The target is elongation factor P from Streptococcus pyogenes serotype M5.

Target sequence: MIEASKLKAGMTFEAEGKLIRVLEASHHKPGKGNTIMRMKLRDVRTGSTFDTTYRPDEKFEQAIIETVPAQYLYKMDDTAYFMNTDTYDQYEIPVANVEQELLYILENSDVKIQFYGSEVIGVTVPTTVELTVAETQPSIKGATVTGSGKPATLETGLVVNVPDFIEAGQKLIINTAEGTYVSRA

Starting binder sequence: SEREERRRRLERMLSNVEMADRMQKPAKRALKKELREVKRRLKTAGGEERRELRIKRIRIKTKLRGANQYLRMFKMLMEELRRQLREL

In silico complex, binder last:
């Protein structure tokens, strides 16, 4: 158990069935009144950020999040399979839980997997990835980077807006946090 | 002993890779079957169906490339782990 007064940015704790990451924590003492803890928090499972206050002596169970290096192997029947690159242990994750991440990675891609106990709470893809265009409109004569762009479907199924000069078969650099085209690879 | 613990760790790692190799093969076979079906349908498809099938074909080919890369990697890993076990 850890008191709220001891919580610091980067710590994780369990409260009300939620797994909470501390983004910011500060003491506030109004005049001669009781000290309160001002918190900026994130629900780890939903990604939602919220502000709240706690009494300094309020107690929580600290949660230890383990991060392991892994590679994406394949998916079969509604399960995605990953392999720990240090131990070669395999992890089975429901496809429904990683659908978005699978749009950014190919089999053999490196990821990080976050665990709370035996529960997978996240899969982190690389900040940028290289993906090949599977289909897009043919280039328009005289097309420039200043046009409004066009959709391109990449080899993973991801759809991104790209400049008009991009053609099928080209490899692109993609920002995975934003889901956007950065440049040709 | 340290030797025995290293041996057990290497044996666990080898077992894990052998299992991954065994599971990757049926996954690859399923992708090949799906690719044949897509190619067959493309012979007569037109319009929007043809467009969707072309995208699906590319996605399957991408997955097959990954499967082949993994099978090569598993072979290399098994060979290396077996070598280390022999030299222990």
């Amino acid at each position: 158990m850890i008191e709220a007064s001891k919580l610091k940015a980067g710590m994780t704790f369990e409260a009300e069935g939620k797994l909470i990451r501390v983004l910011e924590a500060s003491h506030h003492k109004p005049g001669k009144g009781n000290t309160i803890m001002r918190m900026k928090l994130r629900d780890v499972r939903t990604g939602s950020t919220f502000d709240t206050t706690y009494r300094p002596d309020e107690k929580f169970e600290q949660a230890i999040i383990e991060t392991v290096p892994a590679q994406y192997l394949y998916k079969m029947d509604d399960t995605a399979y990953f392999m720990n690159t240090d131990t070669y242990d395999q992890y089975e994750i429901p496809v429904a839980n990683v659908e978005q991440e699978l749009l950014y990675i190919l089999e053999n891609s490196d990821v990080k997997i976050q665990f709370y106990g035996s529960e997978v709470i996240g899969v982190t893809v690389p900040t940028t990835v290289e993906l090949t265009v599977a289909e897009t409109q043919p280039s328009i004569k005289g097309a420039t980077v200043t046009g409004s762009g066009k959709p391109a479907t990449l080899e993973t199924g991801l759809v991104v807006n790209v400049p008009d000069f991009i053609e099928a078969g080209q490899k692109l650099i993609i920002n995975t946090a934003e889901g956007t085209y950065v440049s040709r690879a | 002993s340290e030797r025995e613990e290293r041996r057990r760790r290497l044996e666990r790692m080898l077992s894990n890779v052998e299992m991954a190799d065994r599971m990757q093969k049926p996954a690859k076979r399923a992708l090949k079957k799906e690719l044949r079906e897509v190619k067959r349908r493309l012979k007569t498809a037109g319009g929007e169906e043809r467009r969707e099938l072309r995208i699906k074909r590319i996605r399957i080919k991408t997955k097959l490339r990954g499967a082949n890369q993994y099978l090569r990697m598993f072979k290399m890993l098994m060979e290396e782990l077996r070598r280390q076990l022999r030299e222990l």

Every structure and outcome described here is a computed prediction, and none has been confirmed by experiment.

## Candidate 1

Could you estimate whether p.Thr62Ser with p.Lys63Arg strengthens, weakens or preserves binding to the target?

Result: Strengthens, by this estimate, and the candidate becomes the working design. Both positions lie in the binder's second helix. Ser62 keeps threonine's hydrogen bond to target Glu155 but gives up contact with Leu106. Lys63 rests against target Glu107, close to the like-charged Lys75, whereas arginine forms a salt bridge with Glu107 and a hydrogen bond to the Lys75 backbone. Those bonds may explain the gain, though neither mutation is tested alone.

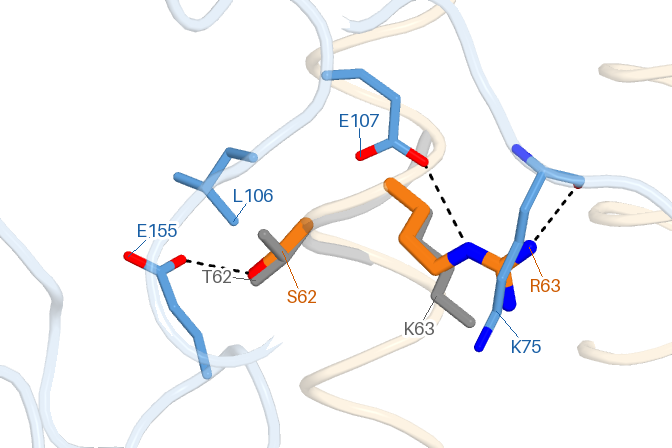
Mutations p.Thr62Ser and p.Lys63Arg, with old side chains gray, new ones orange, and target Lys75, Leu106, Glu107 and Glu155 blue. Only one of the repeated predictions is pictured each time, with dashes for its possible hydrogen bonds; a bond that most other predictions lack is treated as absent in the text.

## Candidate 2

Is p.Arg63Leu with p.Met73Arg something I'd regret ordering, binding-wise?

Result: Probably; predicted binding gets much worse. Leucine at binder position 63 loses the salt bridge to target Glu107 and the hydrogen bond to the Lys75 backbone. Further along the second helix, Arg73 hydrogen-bonds to target Gln71, which methionine only grazes. The lost bonds are a plausible cause, but either mutation could contribute.

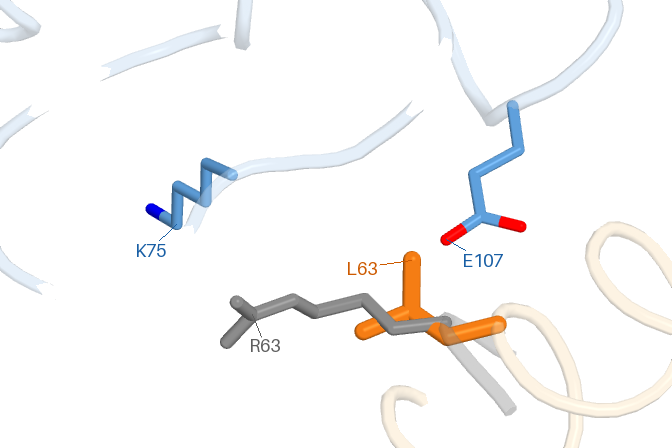
Mutation p.Arg63Leu beside target Lys75 and Glu107.

## Candidate 3

Does p.Met13His with p.Phe74Asn confer improved recognition of the target?

Result: No, predicted recognition worsens sharply. In the working design, Met13 of the first helix lies against target Tyr88, and Phe74 of the second covers target Leu73 and Met83. The candidate cannot be placed reliably on the target, so its contacts are unknown. Making both side chains more polar may remove needed hydrophobic packing.

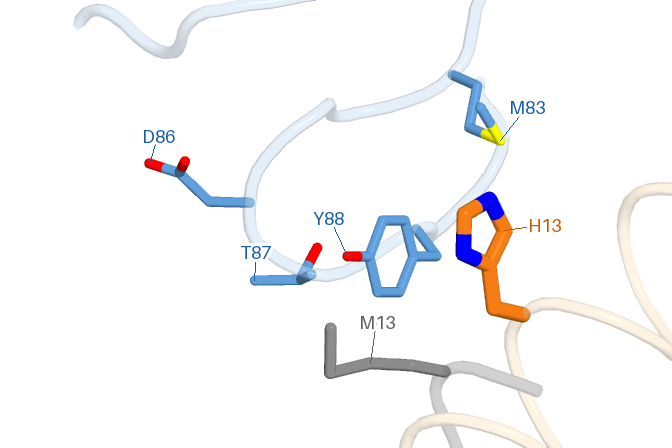
Mutation p.Met13His with target Met83, Asp86, Thr87 and Tyr88.

## Candidate 4

If you tried p.Arg51Lys in the binder, what outcome for binding would you anticipate?

Result: Essentially no change is predicted, and the working design keeps Arg51. Lysine at this second-helix position still touches target Glu135 but lacks arginine's salt bridge to it, suggesting that the bridge itself adds little.

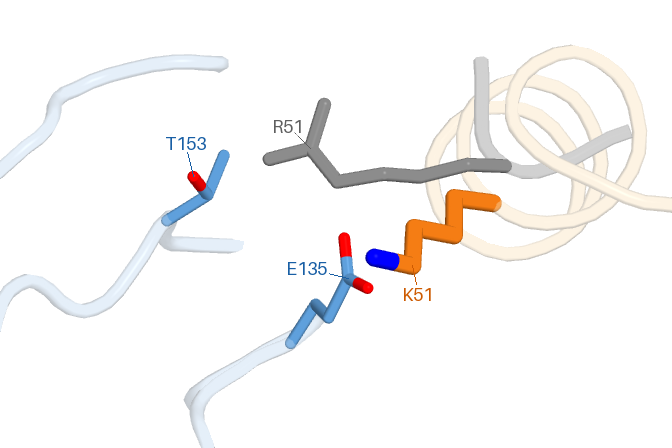
Mutation p.Arg51Lys near target Glu135 and Thr153.

## Candidate 5

What is your best estimate of whether p.Leu77Gly strengthens, weakens or preserves binding?

Result: Weakens it greatly, by this estimate. Leu77, in the binder's second helix, leans on target Tyr88, while glycine makes no lasting target contact. Binder Arg63 also loses its hydrogen bond to the target's Lys75 backbone. Having no side chain, glycine probably costs both hydrophobic packing and helix stability.

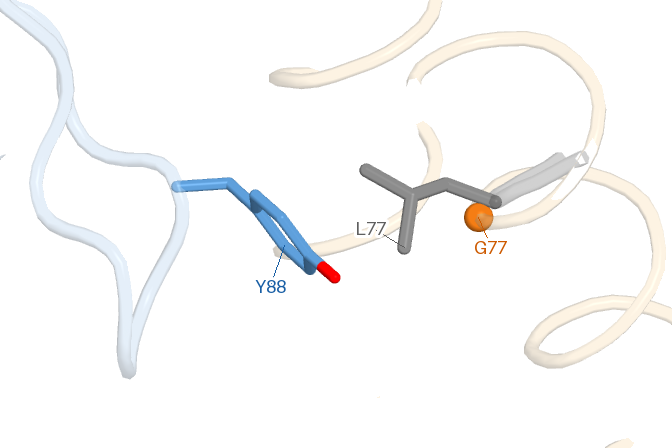
Mutation p.Leu77Gly beside target Tyr88.

## Candidate 6

Would I regret ordering p.Leu77Ile, as far as binding goes?

Result: Not really; predicted binding is about unchanged, and Leu77 stays in the working design. Isoleucine meets target Tyr88 as leucine does. Set beside the glycine result, this suggests that the position needs hydrophobic bulk but tolerates different branching.

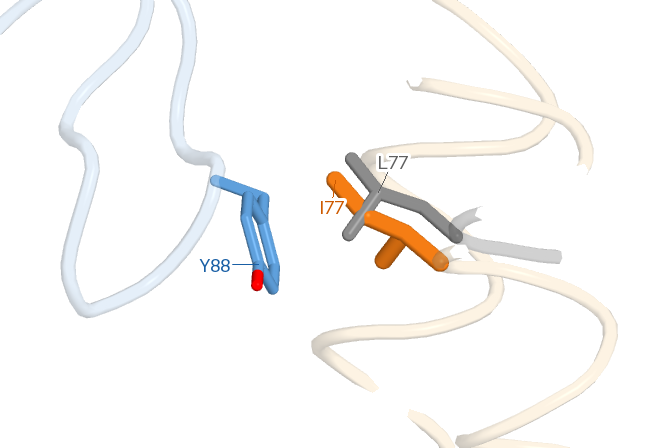
Mutation p.Leu77Ile beside target Tyr88.

## Candidate 7

Does p.Ser62Glu with p.Met73His improve recognition of the target?

Result: No, modelled recognition becomes far worse. Binder Ser62 hydrogen-bonds to target Glu155, and glutamate replaces that bond with a close approach between negative charges. Binder His73, like methionine, only brushes target Gln71, while binder Leu81 gains contact with target Tyr88. Repulsion is the likeliest explanation, although the pair does not isolate it.

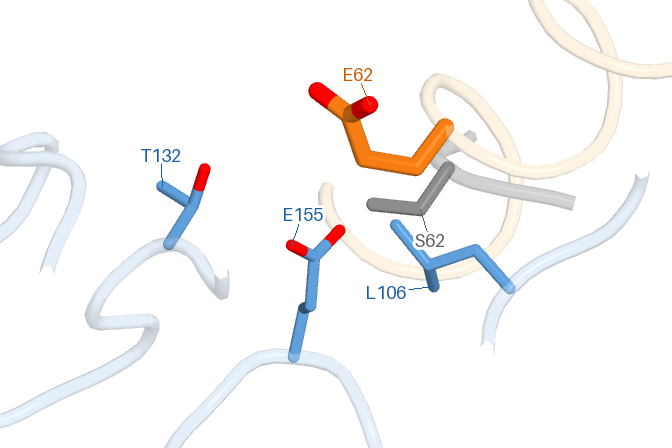
Mutation p.Ser62Glu with target Leu106, Thr132 and Glu155.

## Candidate 8

What would you anticipate for binding from p.Met13Leu with p.Leu81Arg?

Result: A large predicted decline. Binder Leu13 retains methionine's contact with target Tyr88 and also reaches Thr87. Position 81, late in the binder's second helix, only skims Tyr88 as either leucine or arginine. These contacts do not explain the decline or show which mutation causes it.

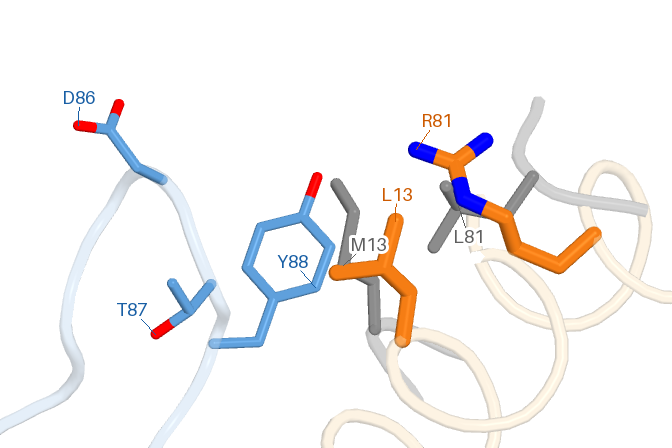
Mutations p.Met13Leu and p.Leu81Arg with target Asp86, Thr87 and Tyr88.

## Candidate 9

Could you estimate whether p.Arg59Met strengthens, weakens or preserves binding?

Result: Strengthens, by this estimate, and Met59 joins the working design. Arg59, in the second helix, lies along target Glu155, Thr156 and Gly157 without forming a salt bridge. Methionine keeps the contacts with Glu155 and Gly157. No new contact accounts for the gain, but an uncharged side chain may be easier to bury here than an unpaired charge.

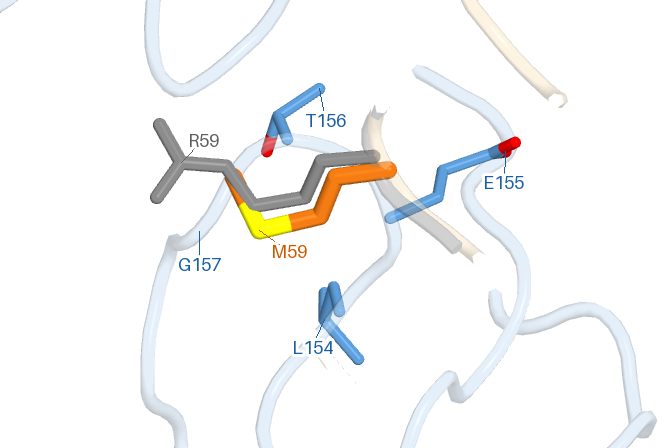
Mutation p.Arg59Met with target Leu154, Glu155, Thr156 and Gly157.

## Candidate 10

Is p.Ala20Ser with p.Ile58Lys an order I'd regret, binding-wise?

Result: Probably; computed binding gets much worse. In the binder's first helix, Ser20 gains a hydrogen bond to target Gln90, which alanine scarcely reaches. In the second, Lys58 loses isoleucine's packing against target Ala134 and just grazes Gly169.

Nearby binder residues shift too. Arg51 loses its salt bridge to target Glu135, Ile55 moves from target Glu135 to Ala168 and Gly169, and Met59 trades target Gly157 for Thr132. A charge in place of a hydrophobic contact may displace this stretch of helix, though serine's part is not tested separately.

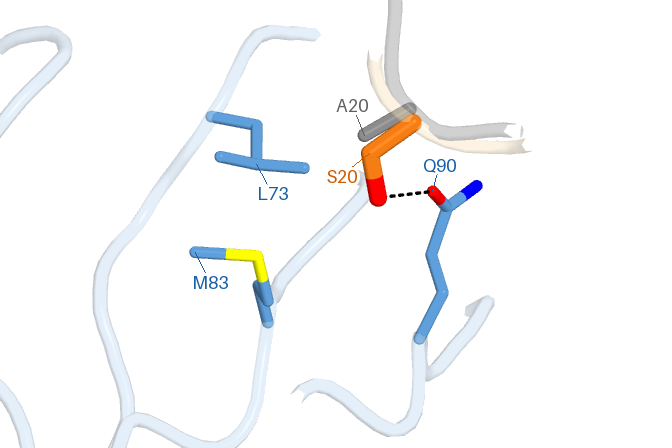
Mutation p.Ala20Ser with target Leu73, Met83 and Gln90.

## Candidate 11

Does p.Tyr70Phe confer improved recognition of the target?

Result: No; predicted recognition is essentially unaffected, so the mutation is not carried forward. Tyr70, in the binder's second helix, hydrogen-bonds to target Gln71 and the backbones of Tyr72 and Asn108. Phenylalanine lacks the hydroxyl and loses those bonds, yet still nestles among target Gln71, Tyr72, Leu73, Glu107 and Asn108. The hydroxyl's bonds may only just repay the cost of taking it out of water.

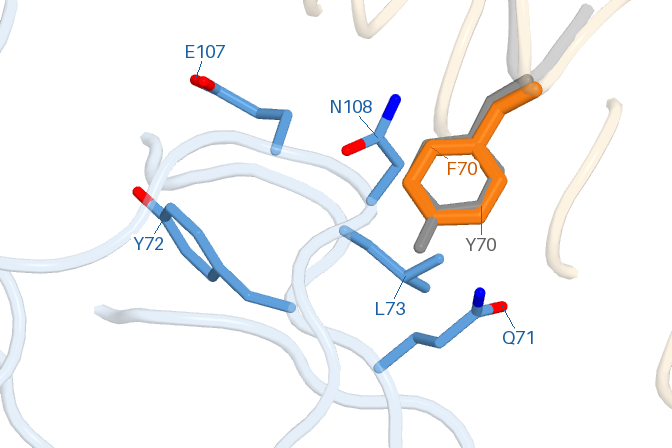
Mutation p.Tyr70Phe among target Gln71, Tyr72, Leu73, Glu107 and Asn108.

## Candidate 12

If you tried p.Ser62Leu, what outcome for binding would you anticipate?

Result: A steep decline is predicted. Leucine still touches target Glu155 but cannot supply serine's hydrogen bond, and binder Arg65 loses its salt bridge to the same glutamate. Added contact between binder Leu81 and target Tyr88 does not compensate. A bulky nonpolar group here seems to deprive Glu155 of its polar partners.

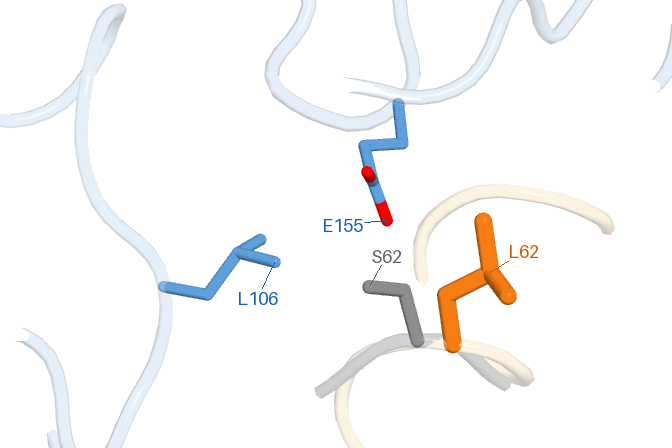
Mutation p.Ser62Leu beside target Leu106 and Glu155.

## Candidate 13

By your best estimate, does p.Asn16Glu with p.Arg63Lys strengthen, weaken or preserve binding?

Result: Weakens it greatly, by this estimate. In the working design, first-helix Asn16 touches target Tyr88 and hydrogen-bonds to Asp89 and the Thr87 backbone, while binder Arg63 pairs with target Glu107. The candidate's placement is too uncertain for its contacts to be read. Glutamate cannot donate hydrogen bonds as asparagine does and might repel Asp89. Lysine, which makes no Glu107 salt bridge in the starting binder, could also contribute.

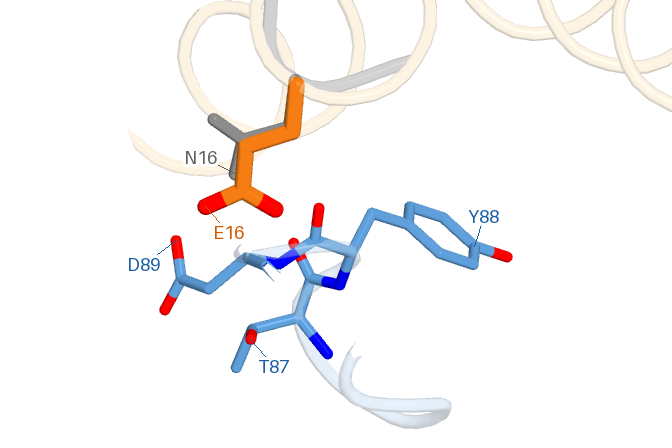
Mutation p.Asn16Glu, laid onto the working design's pose, with target Thr87, Tyr88 and Asp89.

## Candidate 14

Is p.Gln24Tyr something I'd regret ordering, binding-wise?

Result: Not really; expected binding is about the same, and the working design keeps Gln24. Either residue at this first-helix position rests on target Tyr74. Tyrosine also contacts target Leu73 and hydrogen-bonds to its backbone. Meanwhile, binder Met23 loses contact with target Tyr74, and binder Arg63 no longer holds its charge close to target Lys75. The gains and losses may cancel.

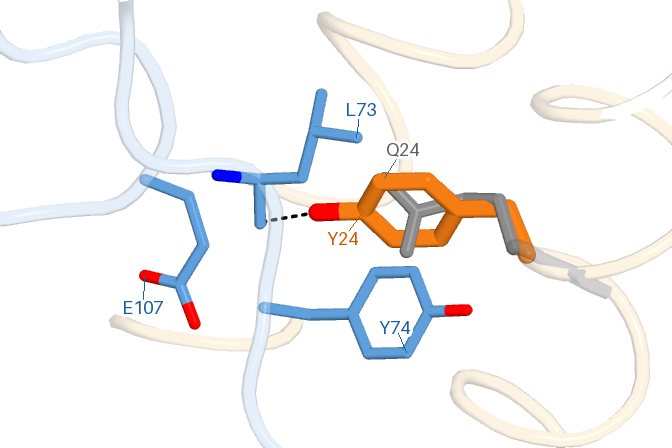
Mutation p.Gln24Tyr with target Leu73, Tyr74 and Glu107.

## Candidate 15

Does p.Tyr70Asn confer improved recognition of the target?

Result: Yes, predicted recognition improves, and Asn70 enters the working design. Asparagine gives up tyrosine's contacts with target Gln71 and Glu107 but hydrogen-bonds to Asn108 and the backbones of Tyr72 and Leu73. New packing appears between binder Ser62 and target Leu106, binder Gln69 and target Asn108, and binder Met73 and target Gln71. Since tyrosine and phenylalanine fare alike, a shorter polar side chain may let the helix settle closer than either ring allows.

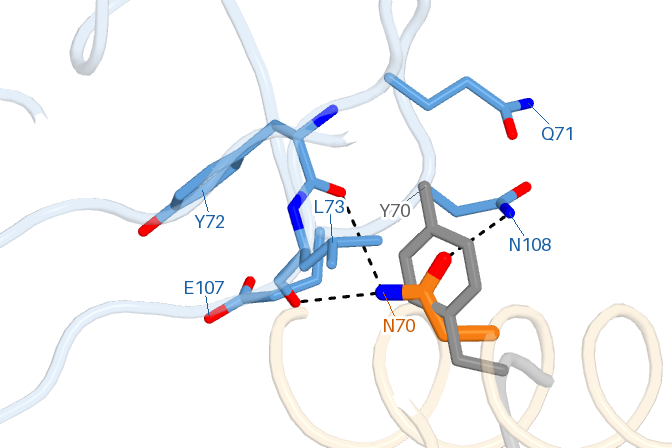
Mutation p.Tyr70Asn among target Gln71, Tyr72, Leu73, Glu107 and Asn108.

## Candidate 16

If you tried p.Leu81Glu in the binder, what would you anticipate for binding?

Result: Essentially no predicted change, so Leu81 stays. In the working design this leucine now sits against target Tyr88, and glutamate keeps the contact. The position probably lies at the rim of the interface, where a charged tip can remain in water.

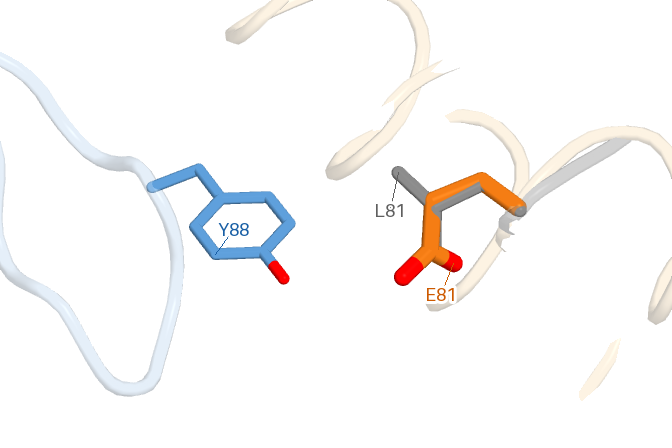
Mutation p.Leu81Glu beside target Tyr88.

## The design and its lessons

Candidate 15 ranks highest overall, carrying p.Arg59Met, p.Thr62Ser, p.Lys63Arg and p.Tyr70Asn. Its predicted binding is far better than the starting binder's, and its interface is modelled with confidence.

Final binder sequence: SEREERRRRLERMLSNVEMADRMQKPAKRALKKELREVKRRLKTAGGEERRELRIKRIMIKSRLRGANQNLRMFKMLMEELRRQLREL

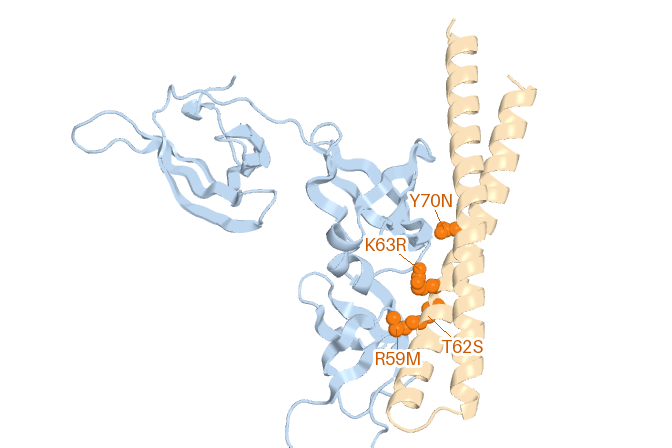
The whole final complex, with the target pale blue, the binder pale orange and side chains that differ from the start as orange spheres.

The predictions favor hydrophobic cover for target Tyr88, supplied by binder Met13, Val17 and Leu77, with isoleucine serving equally at 77. Binder Phe74 against target Leu73 and Met83, Ile58 against target Ala134, and Asn16 bonding to target Thr87 and Asp89 also look worth keeping, although these residues, like Met13, are changed only in pairs.

Along the binder's second helix, the predictions favor methionine over arginine at 59, a small hydroxyl-bearing residue at 62 for target Glu155, arginine at 63 for target Glu107, and asparagine over an aromatic ring at 70 for the target's strand backbone. Binder positions 24, 51 and 81 tolerate the single mutations tried.

They argue against glycine at binder position 77 and a bulky nonpolar residue at 62. On the less direct evidence of paired mutations, they also favor avoiding acidic side chains at 16 and 62, where the binder faces target carboxylates, and keeping charged or polar groups out of the hydrophobic contacts at 13, 58 and 74.